# Side-chain choices in a nanobody against an XRE family regulator

The target was an XRE family transcriptional regulator from Cytophagales: MTQQQFMDFFQDVLISVYANIRDLREKQGFADPEEQDYLRGRLVSYEEILELFRMSARDTGINSRELGL

The starting nanobody, numbered sequentially along its chain, was: EVQLVESGGGLVQPGRSLTLSCAASGFTVELYIMGWYRQAPGKQRELVAAIMGGATRYADSVKGRFTISRDNAKNSIYLQMNSLRPEDTALYYCALTVDNYLSTNDSYWSYWGQGTQVTVSS

Backbone model:
């Protein structure tokens, strides 16, 4: 695996992560109250995982902005 | 009504630069996977670059030379094209998909602009 193949893979996944987060936020705008806790829980999970990537990037000397984080 | 309007194409010599713009209306560019495709004469359309959030993806043939960007305040995306080659000659399209996955198959992209011509010739 080349560094460019890894970066392409990472960028593809990150694009889809951001698209899913925006879809969940859009659903919060009109979901019934009983669904709001579920949608919030999913959003929190995405944000926690993104924060793990950001913390690991910081700890290893990688610029998060260059990765699209 | 969703509209995408490309601009900035033209005739340039090899090695020169151009910036393409895509002004969007009827939707918010920040909310969607946005991209640039190009189609050379006699060839299929190919994905050149895509952007969502802070993440970007490029075709191998343009990496290091082209940069996609987004300006949310102007509701626009851009393609900075440096070190242009004759092989970059094509009609360039701005597009968006409503899917949550980046596909290079152009049939999955929902809305398209009219295209702006880039011609790289001596």
């Amino acid at each position: 695996m080349t560094q460019q193949q890894f970066m392409d893979f990472f960028q593809d996944v990150l694009i889809s992560v951001y698209a899913n987060i925006r879809d969940l936020r859009e659903k919060q705008g009109f979901a019934d109250p009983e669904e709001q806790d579920y949608l919030r829980g999913r959003l929190v999970s995405y944000e926690e995982i993104l924060e793990l990537f950001r913390m690991s990037a910081r700890d290893t000397g990688i610029n998060s902005r260059e990765l699209g984080l | 009504e969703v509209q995408l309007v490309e601009s900035g194409g033209g005739l340039v010599q090899p090695g020169r630069s151009l910036t393409l713009s895509c002004a969007a209306s009827g939707f918010t560019v920040e909310l969607y996977i946005m991209g640039w495709y190009r189609q050379a004469p006699g060839k299929q359309r190919e994905l050149v670059a895509a952007i969502m959030g802070g993440a970007t993806r490029y075709a191998d043939s343009v990496k290091g030379r082209f940069t996609i960007s987004r300006d949310n305040a102007k509701n626009s995306i851009y393609l900075q094209m440096n070190s242009l080659r004759p092989e970059d000659t094509a009609l360039y399209y701005c597009a968006l998909t409503v899917d949550n996955y980046l596909s290079t198959n152009d049939s999955y992209w929902s809305y398209w602009g009219q295209g702006t011509q880039v011609t790289v010739s001596s």

All structures and outcomes here were computed rather than measured, so read every effect on binding as a prediction.

## Step 1. A55W + R57N

The CDR2 substitutions A55W + R57N ranked far worse than the starting design, which remained the template, the best design so far. Binder A55 had rested against target L14, I15 and Y18, while binder R57 formed salt bridges with target D8 and D12. The variant could not be placed reliably. Crowding by tryptophan and loss of charge pairing were both plausible causes.

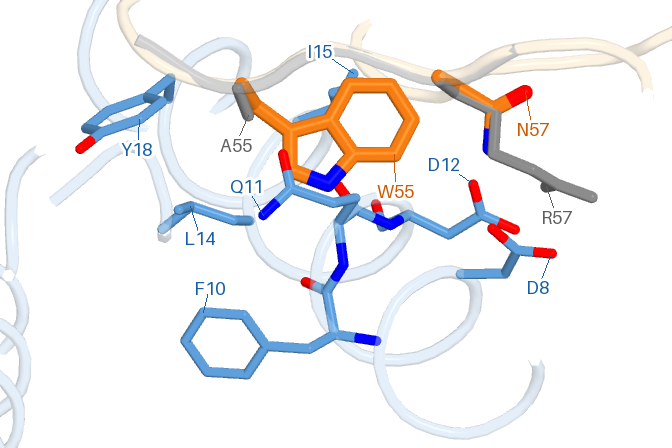
A55W + R57N overlaid on the template's pose, with old side chains gray, new ones orange, and target D8, F10, Q11, D12, L14, I15 and Y18 blue. Throughout, dashed lines are the polar contacts of just the one model drawn; some don't hold up in repeat predictions, and the text doesn't count them.

## Step 2. G53M + D99G

G53M + D99G outperformed the template in silico and replaced it. In CDR2, G53 had only grazed target Y18, whereas methionine lay against it. In CDR3, D99 had brushed target A19, and G99 instead made a backbone hydrogen bond to target R22. Binder V98 also gained a backbone bond to R22, and binder Y32 a hydrogen bond to target E26, although binder I33 lost contact with target A19. Added nonpolar contact and a more flexible CDR3 may both have helped.

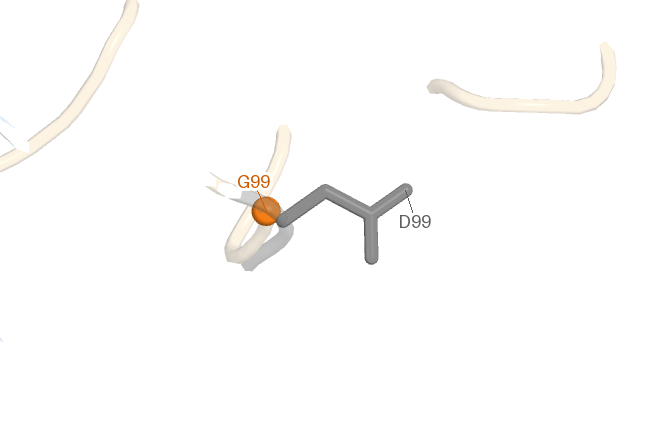
D99G in the binder, with no target residue near enough to draw.

## Step 3. L31W + F102 replacing L102 (L102F)

L31W + L102F was computed to be favorable, and both substitutions were carried forward. In CDR1, W31 kept the backbone hydrogen bond to target R22 but not leucine's packing against it. In CDR3, F102 retained leucine's contact with target I15, reached D12 and added a backbone hydrogen bond to S16.

Elsewhere, binder N100 moved its backbone bond from target S16 to N20, binder I33 regained target A19, and binder A55 lost target I15. The broader phenylalanine may have covered the helix better, but its contribution was not isolated.

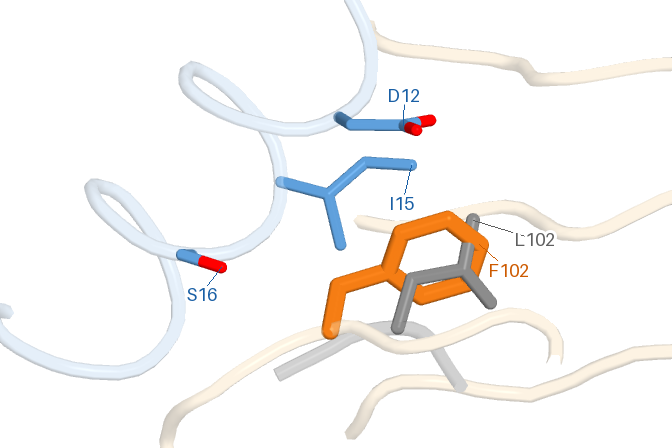
L102F beside target D12, I15 and S16.

## Step 4. G54N

G54N ranked about level with the template and was not adopted. The CDR2 glycine had lain at the edge of target Y18 and G68. Asparagine made fuller contact with G68, a loop residue, and binder W31 settled against target R22. The added contacts brought no clear predicted benefit.

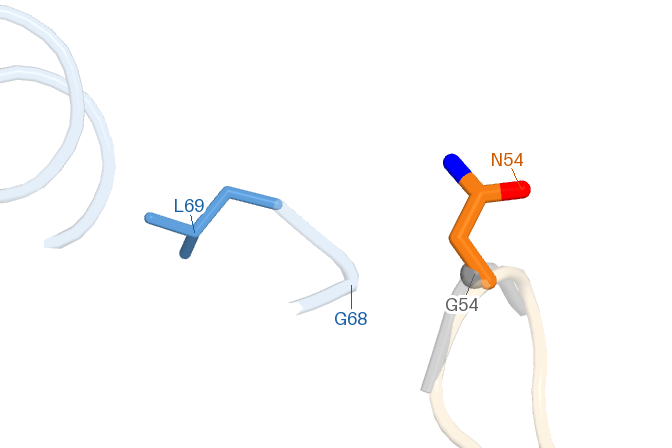
G54N near target G68 and L69.

## Step 5. Y101S

The CDR3 substitution Y101S was computed to be roughly neutral, so the template stayed. Tyrosine and serine alike only skimmed target S16, and binder W31 again picked up contact with target R22. Since the ring could be removed at little cost, it probably contributed little to the interface.

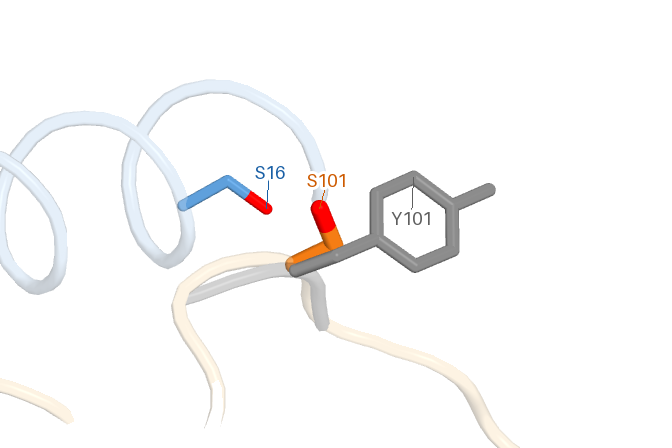
Y101S with target S16.

## Step 6. W31Y

W31Y underperformed in silico, and tryptophan was retained. Both residues made the backbone hydrogen bond to target R22, and binder A55 regained contact with target I15. These contacts did not explain the decline.

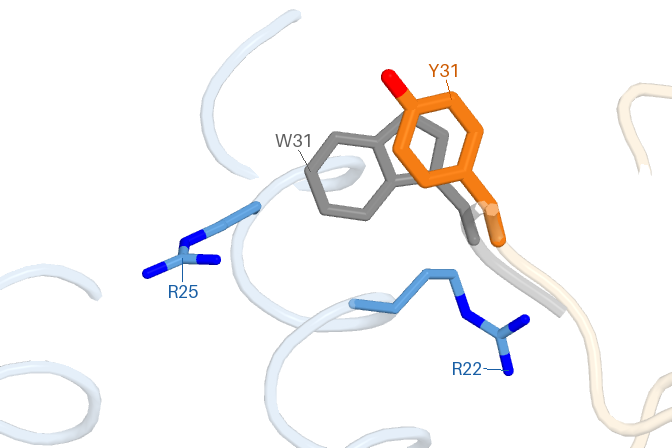
W31Y alongside target R22 and R25.

## Step 7. G54Y + Y101L

Combining G54Y + Y101L was computed to be strongly unfavorable, leaving the template unchanged. Binder G54 had made only marginal contact with target Y18 and G68, as had binder Y101 with target S16. No dependable model of the new complex emerged. Position 54 had tolerated asparagine and position 101 serine, so a ring may have been too large at 54, though the leucine could not be excluded as a cause.

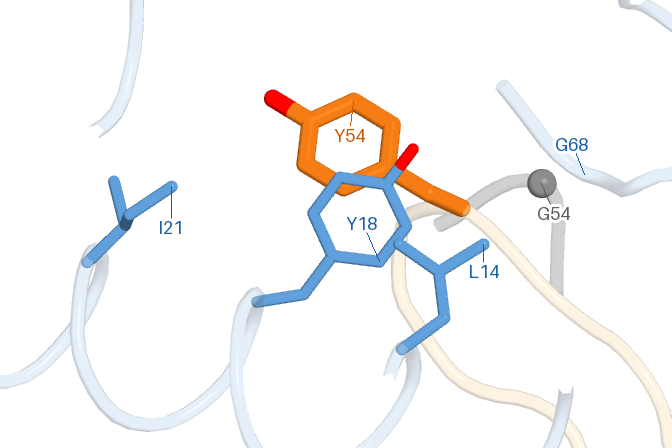
G54Y superimposed on the template's pose, with target L14, Y18, I21 and G68.

## Step 8. V98L

With V98L, the design ranked better and became the new template. This CDR3 position made the same backbone hydrogen bond to target R22 before and after. The gain in contact appeared at binder W31, which now lay against target R22 and R25. The longer leucine may have acted indirectly, helping to position CDR1 so that its tryptophan met the arginines.

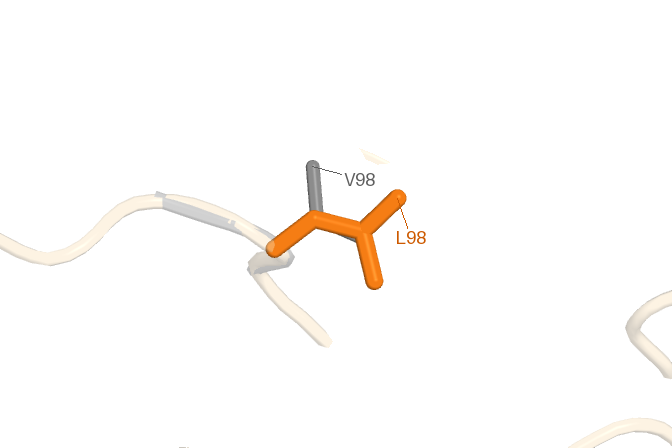
V98L in the binder, with no target residue within drawing range.

## Step 9. W31L + M53G

W31L + M53G, which restored two starting residues, ranked far worse and was discarded. Binder W31 had contacted target I21, R22 and R25, while leucine only grazed R22 and E26. Glycine at 53 gave up most of methionine's contact with target Y18.

The backbone bonds from binder positions 31, 98 and 99 to target R22 disappeared, as did the bond from binder Y32 to target E26. New contacts elsewhere, including binder M52 with target R22, did not compensate. One or both large side chains probably supported this hydrogen-bond network.

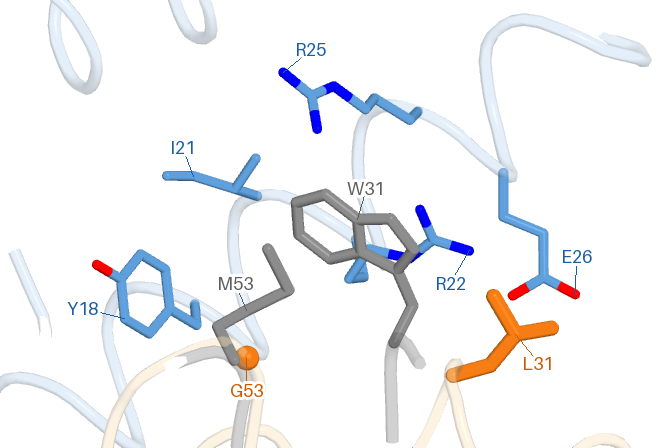
W31L + M53G with target Y18, I21, R22, R25 and E26.

## Step 10. T56Q + F102R

T56Q + F102R underperformed by a wide margin in silico and was not kept. In CDR2, glutamine preserved threonine's backbone hydrogen bond to target Q11. Binder R102 formed a salt bridge with target D12 but surrendered phenylalanine's packing against D12 and I15 and its backbone bond to S16. Binder Y101 gained contacts with target D12 and I15, while binder N100 lost its packing against target A19 and N20 and its backbone bond to N20. The charge pair seemed a poor exchange for this CDR3 arrangement, although T56Q may have contributed.

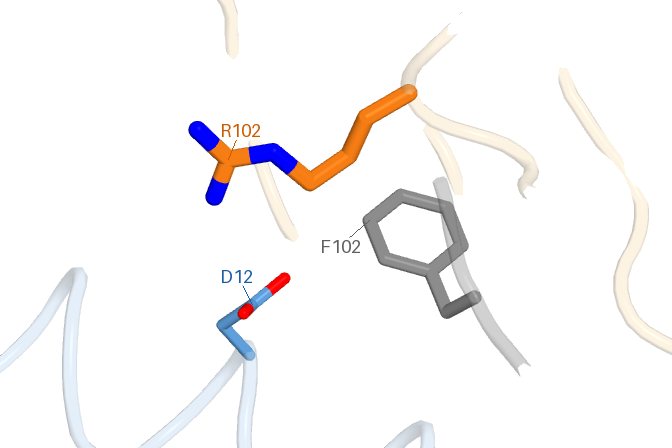
F102R near target D12, with the old binder overlaid on the new pose.

## Step 11. M53L

M53L was computed to be unfavorable, so methionine stayed. Both side chains lay against target Y18, and no other contact changed to account for the result. The unbranched, flexible methionine may simply have fitted the aromatic ring more closely.

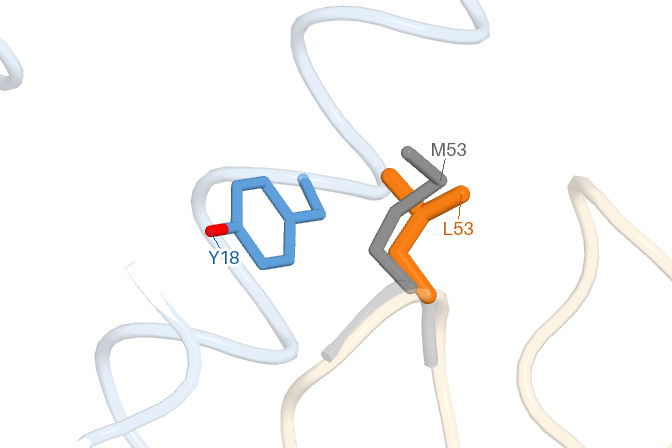
M53L next to target Y18.

## Step 12. A55N

The A55N variant ranked far below the template and was set aside. Alanine had nestled against target L14 and Y18. Asparagine kept L14, lost Y18, touched G68, and hydrogen-bonded to target Q11 and the backbone of L67 and G68. Binder N100 also exchanged its backbone bond to target N20 for bonds to S16 and R22. A polar amide must shed water to enter a nonpolar site, and the new hydrogen bonds may not have repaid that cost or offset the extra bulk.

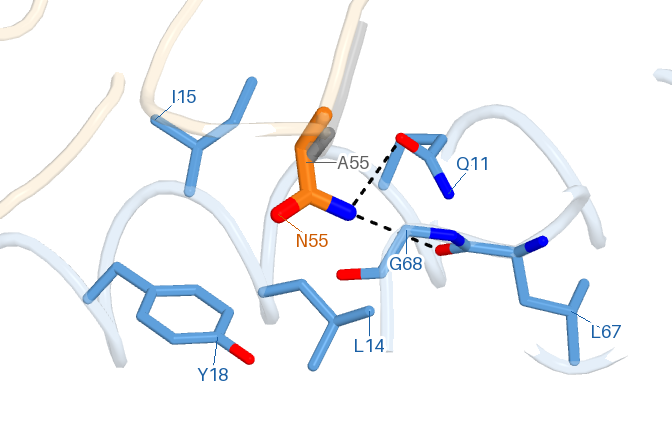
A55N among target Q11, L14, I15, Y18, L67 and G68.

## Step 13. W31K

In silico, W31K greatly underperformed the template, which was retained. Lysine formed a salt bridge with target E26 but lost tryptophan's contacts with I21, R22 and R25, including the backbone bond to R22. Binder A55 regained target I15. A broad aromatic face can lie along arginine side chains, whereas another positive charge probably suited them poorly.

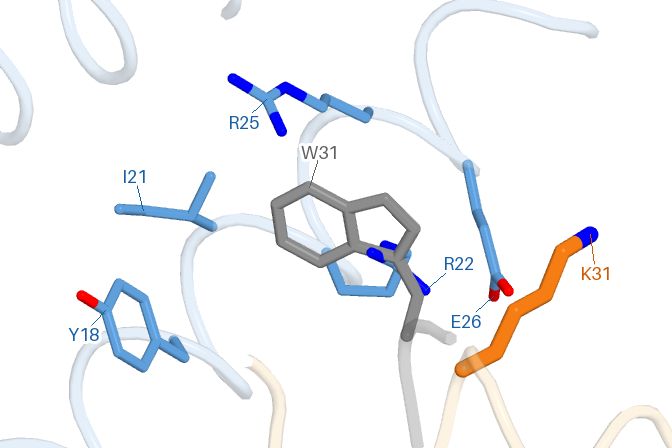
W31K with target Y18, I21, R22, R25 and E26.

## Step 14. M53W + Y101A

The pair M53W + Y101A was computed to be highly unfavorable and was dropped. Binder M53 had rested on target Y18, and binder Y101 had scarcely reached target S16. The variant's placement was too uncertain to interpret. Because serine had been tolerated at 101, an oversized tryptophan at 53 was the likelier cause, though it was not tested alone.

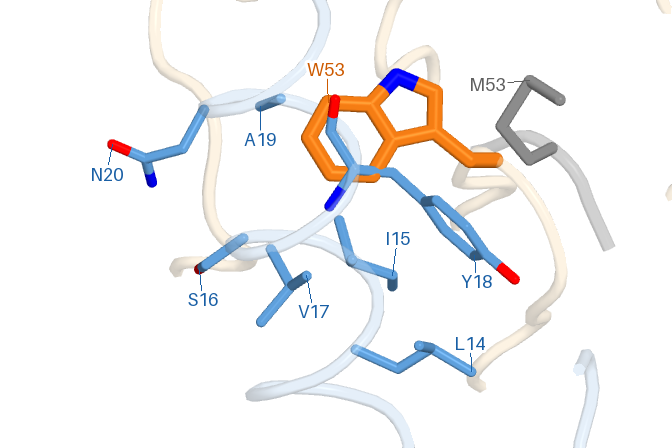
M53W overlaid on the template's pose, with target residues L14 through N20.

## Step 15. Y32D

Y32D ranked worse, and the template kept its CDR1 tyrosine. That residue had both lain against target R22 and hydrogen-bonded to target E26. Aspartate replaced these contacts with a salt bridge to R22. Tyrosine appeared to serve both oppositely charged neighbors, while a carboxylate could attract one but repel the other.

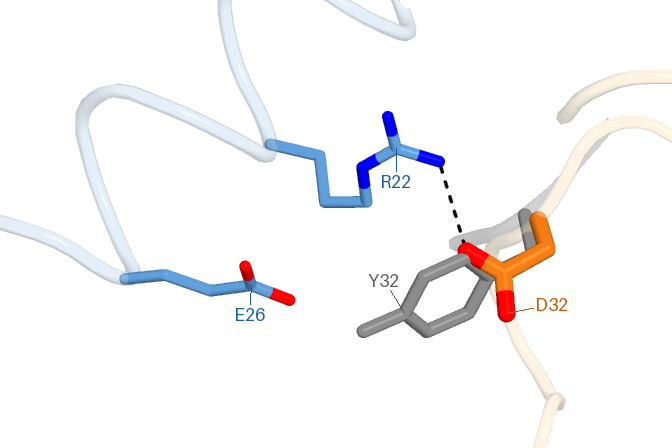
Y32D beside target R22 and E26.

## Step 16. I33F

Introducing I33F gave a design that ranked far worse, so isoleucine remained. This CDR1 residue had fitted against target I15 and A19, one helical turn apart. With phenylalanine, the model found no convincing arrangement of the complex, suggesting that the site lacked room for a rigid ring.

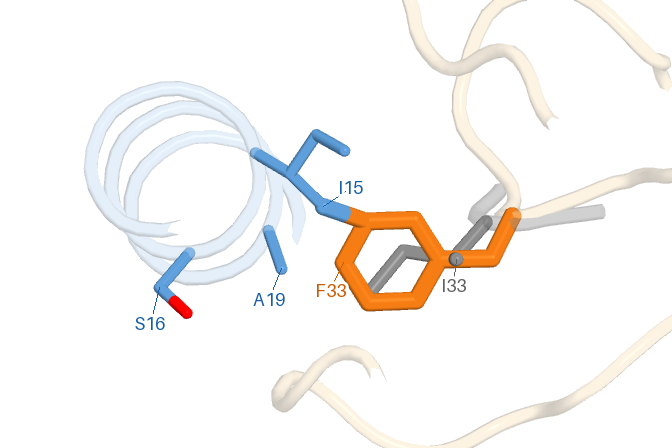
I33F near target I15, S16 and A19.

## Step 17. N100Q + F102H

N100Q + F102H underperformed severely in silico and was not adopted. Binder N100 had contacted target A19 and N20 and hydrogen-bonded to N20 and D23, while binder F102 engaged target D12, I15 and S16. The variant yielded no trustworthy pose. Glutamine's extra length might have misplaced the amide, and the smaller, more polar histidine might have covered I15 less well, but the effects could not be separated.

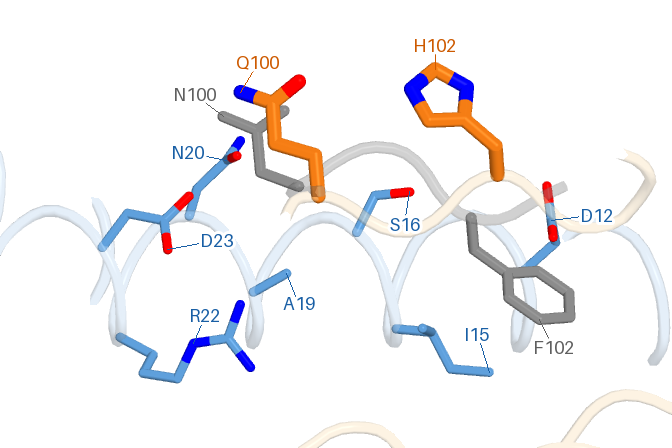
N100Q + F102H with target D12, I15, S16, A19, N20, R22 and D23.

## The resulting design

The best design overall was the template from step 8, carrying L31W + G53M + V98L + D99G + L102F. It ranked far better than the start, and its interface was predicted with moderate confidence.

Its sequence was: EVQLVESGGGLVQPGRSLTLSCAASGFTVEWYIMGWYRQAPGKQRELVAAIMMGATRYADSVKGRFTISRDNAKNSIYLQMNSLRPEDTALYYCALTLGNYFSTNDSYWSYWGQGTQVTVSS

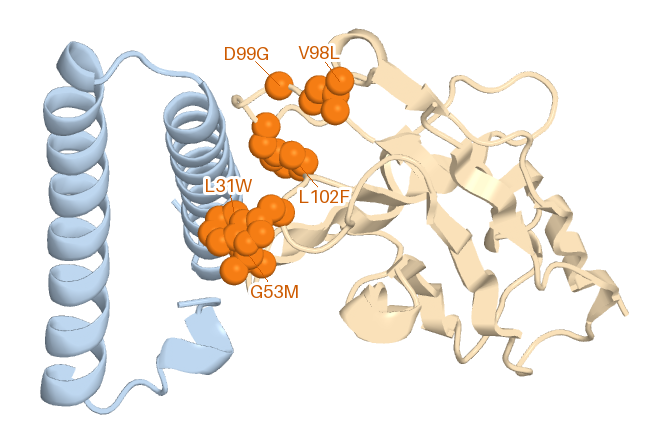
The whole final complex, with the target pale blue, the binder pale orange and the side chains that differ from the start as orange spheres.

## What this target wanted from a binder

Along the target's helical face at L14, I15, Y18 and A19, the predictions favored nonpolar binder residues of closely matched size: isoleucine at 33, methionine at 53, a small alanine at 55 and phenylalanine at 102, the last tested only in paired substitutions. Binder M52 also covered this face but was never varied.

Around target R22, R25 and E26, they favored aromatic W31 and Y32 in the binder, together with backbone hydrogen bonds from L98 and G99. Binder R57 paired with target D8 and D12, and binder N100 bonded to target N20 and D23. Both seemed worth preserving, although neither was changed alone. Binder T56 and K63 added polar contacts with target Q11 and D8, respectively, while positions 54 and 101 tolerated some change without benefit.

The predictions argued against bulky rings at binder position 33 and probably at 53 through 55, against a polar amide at 55, and against trading an aromatic contact for a salt bridge at 31, 32 or probably 102.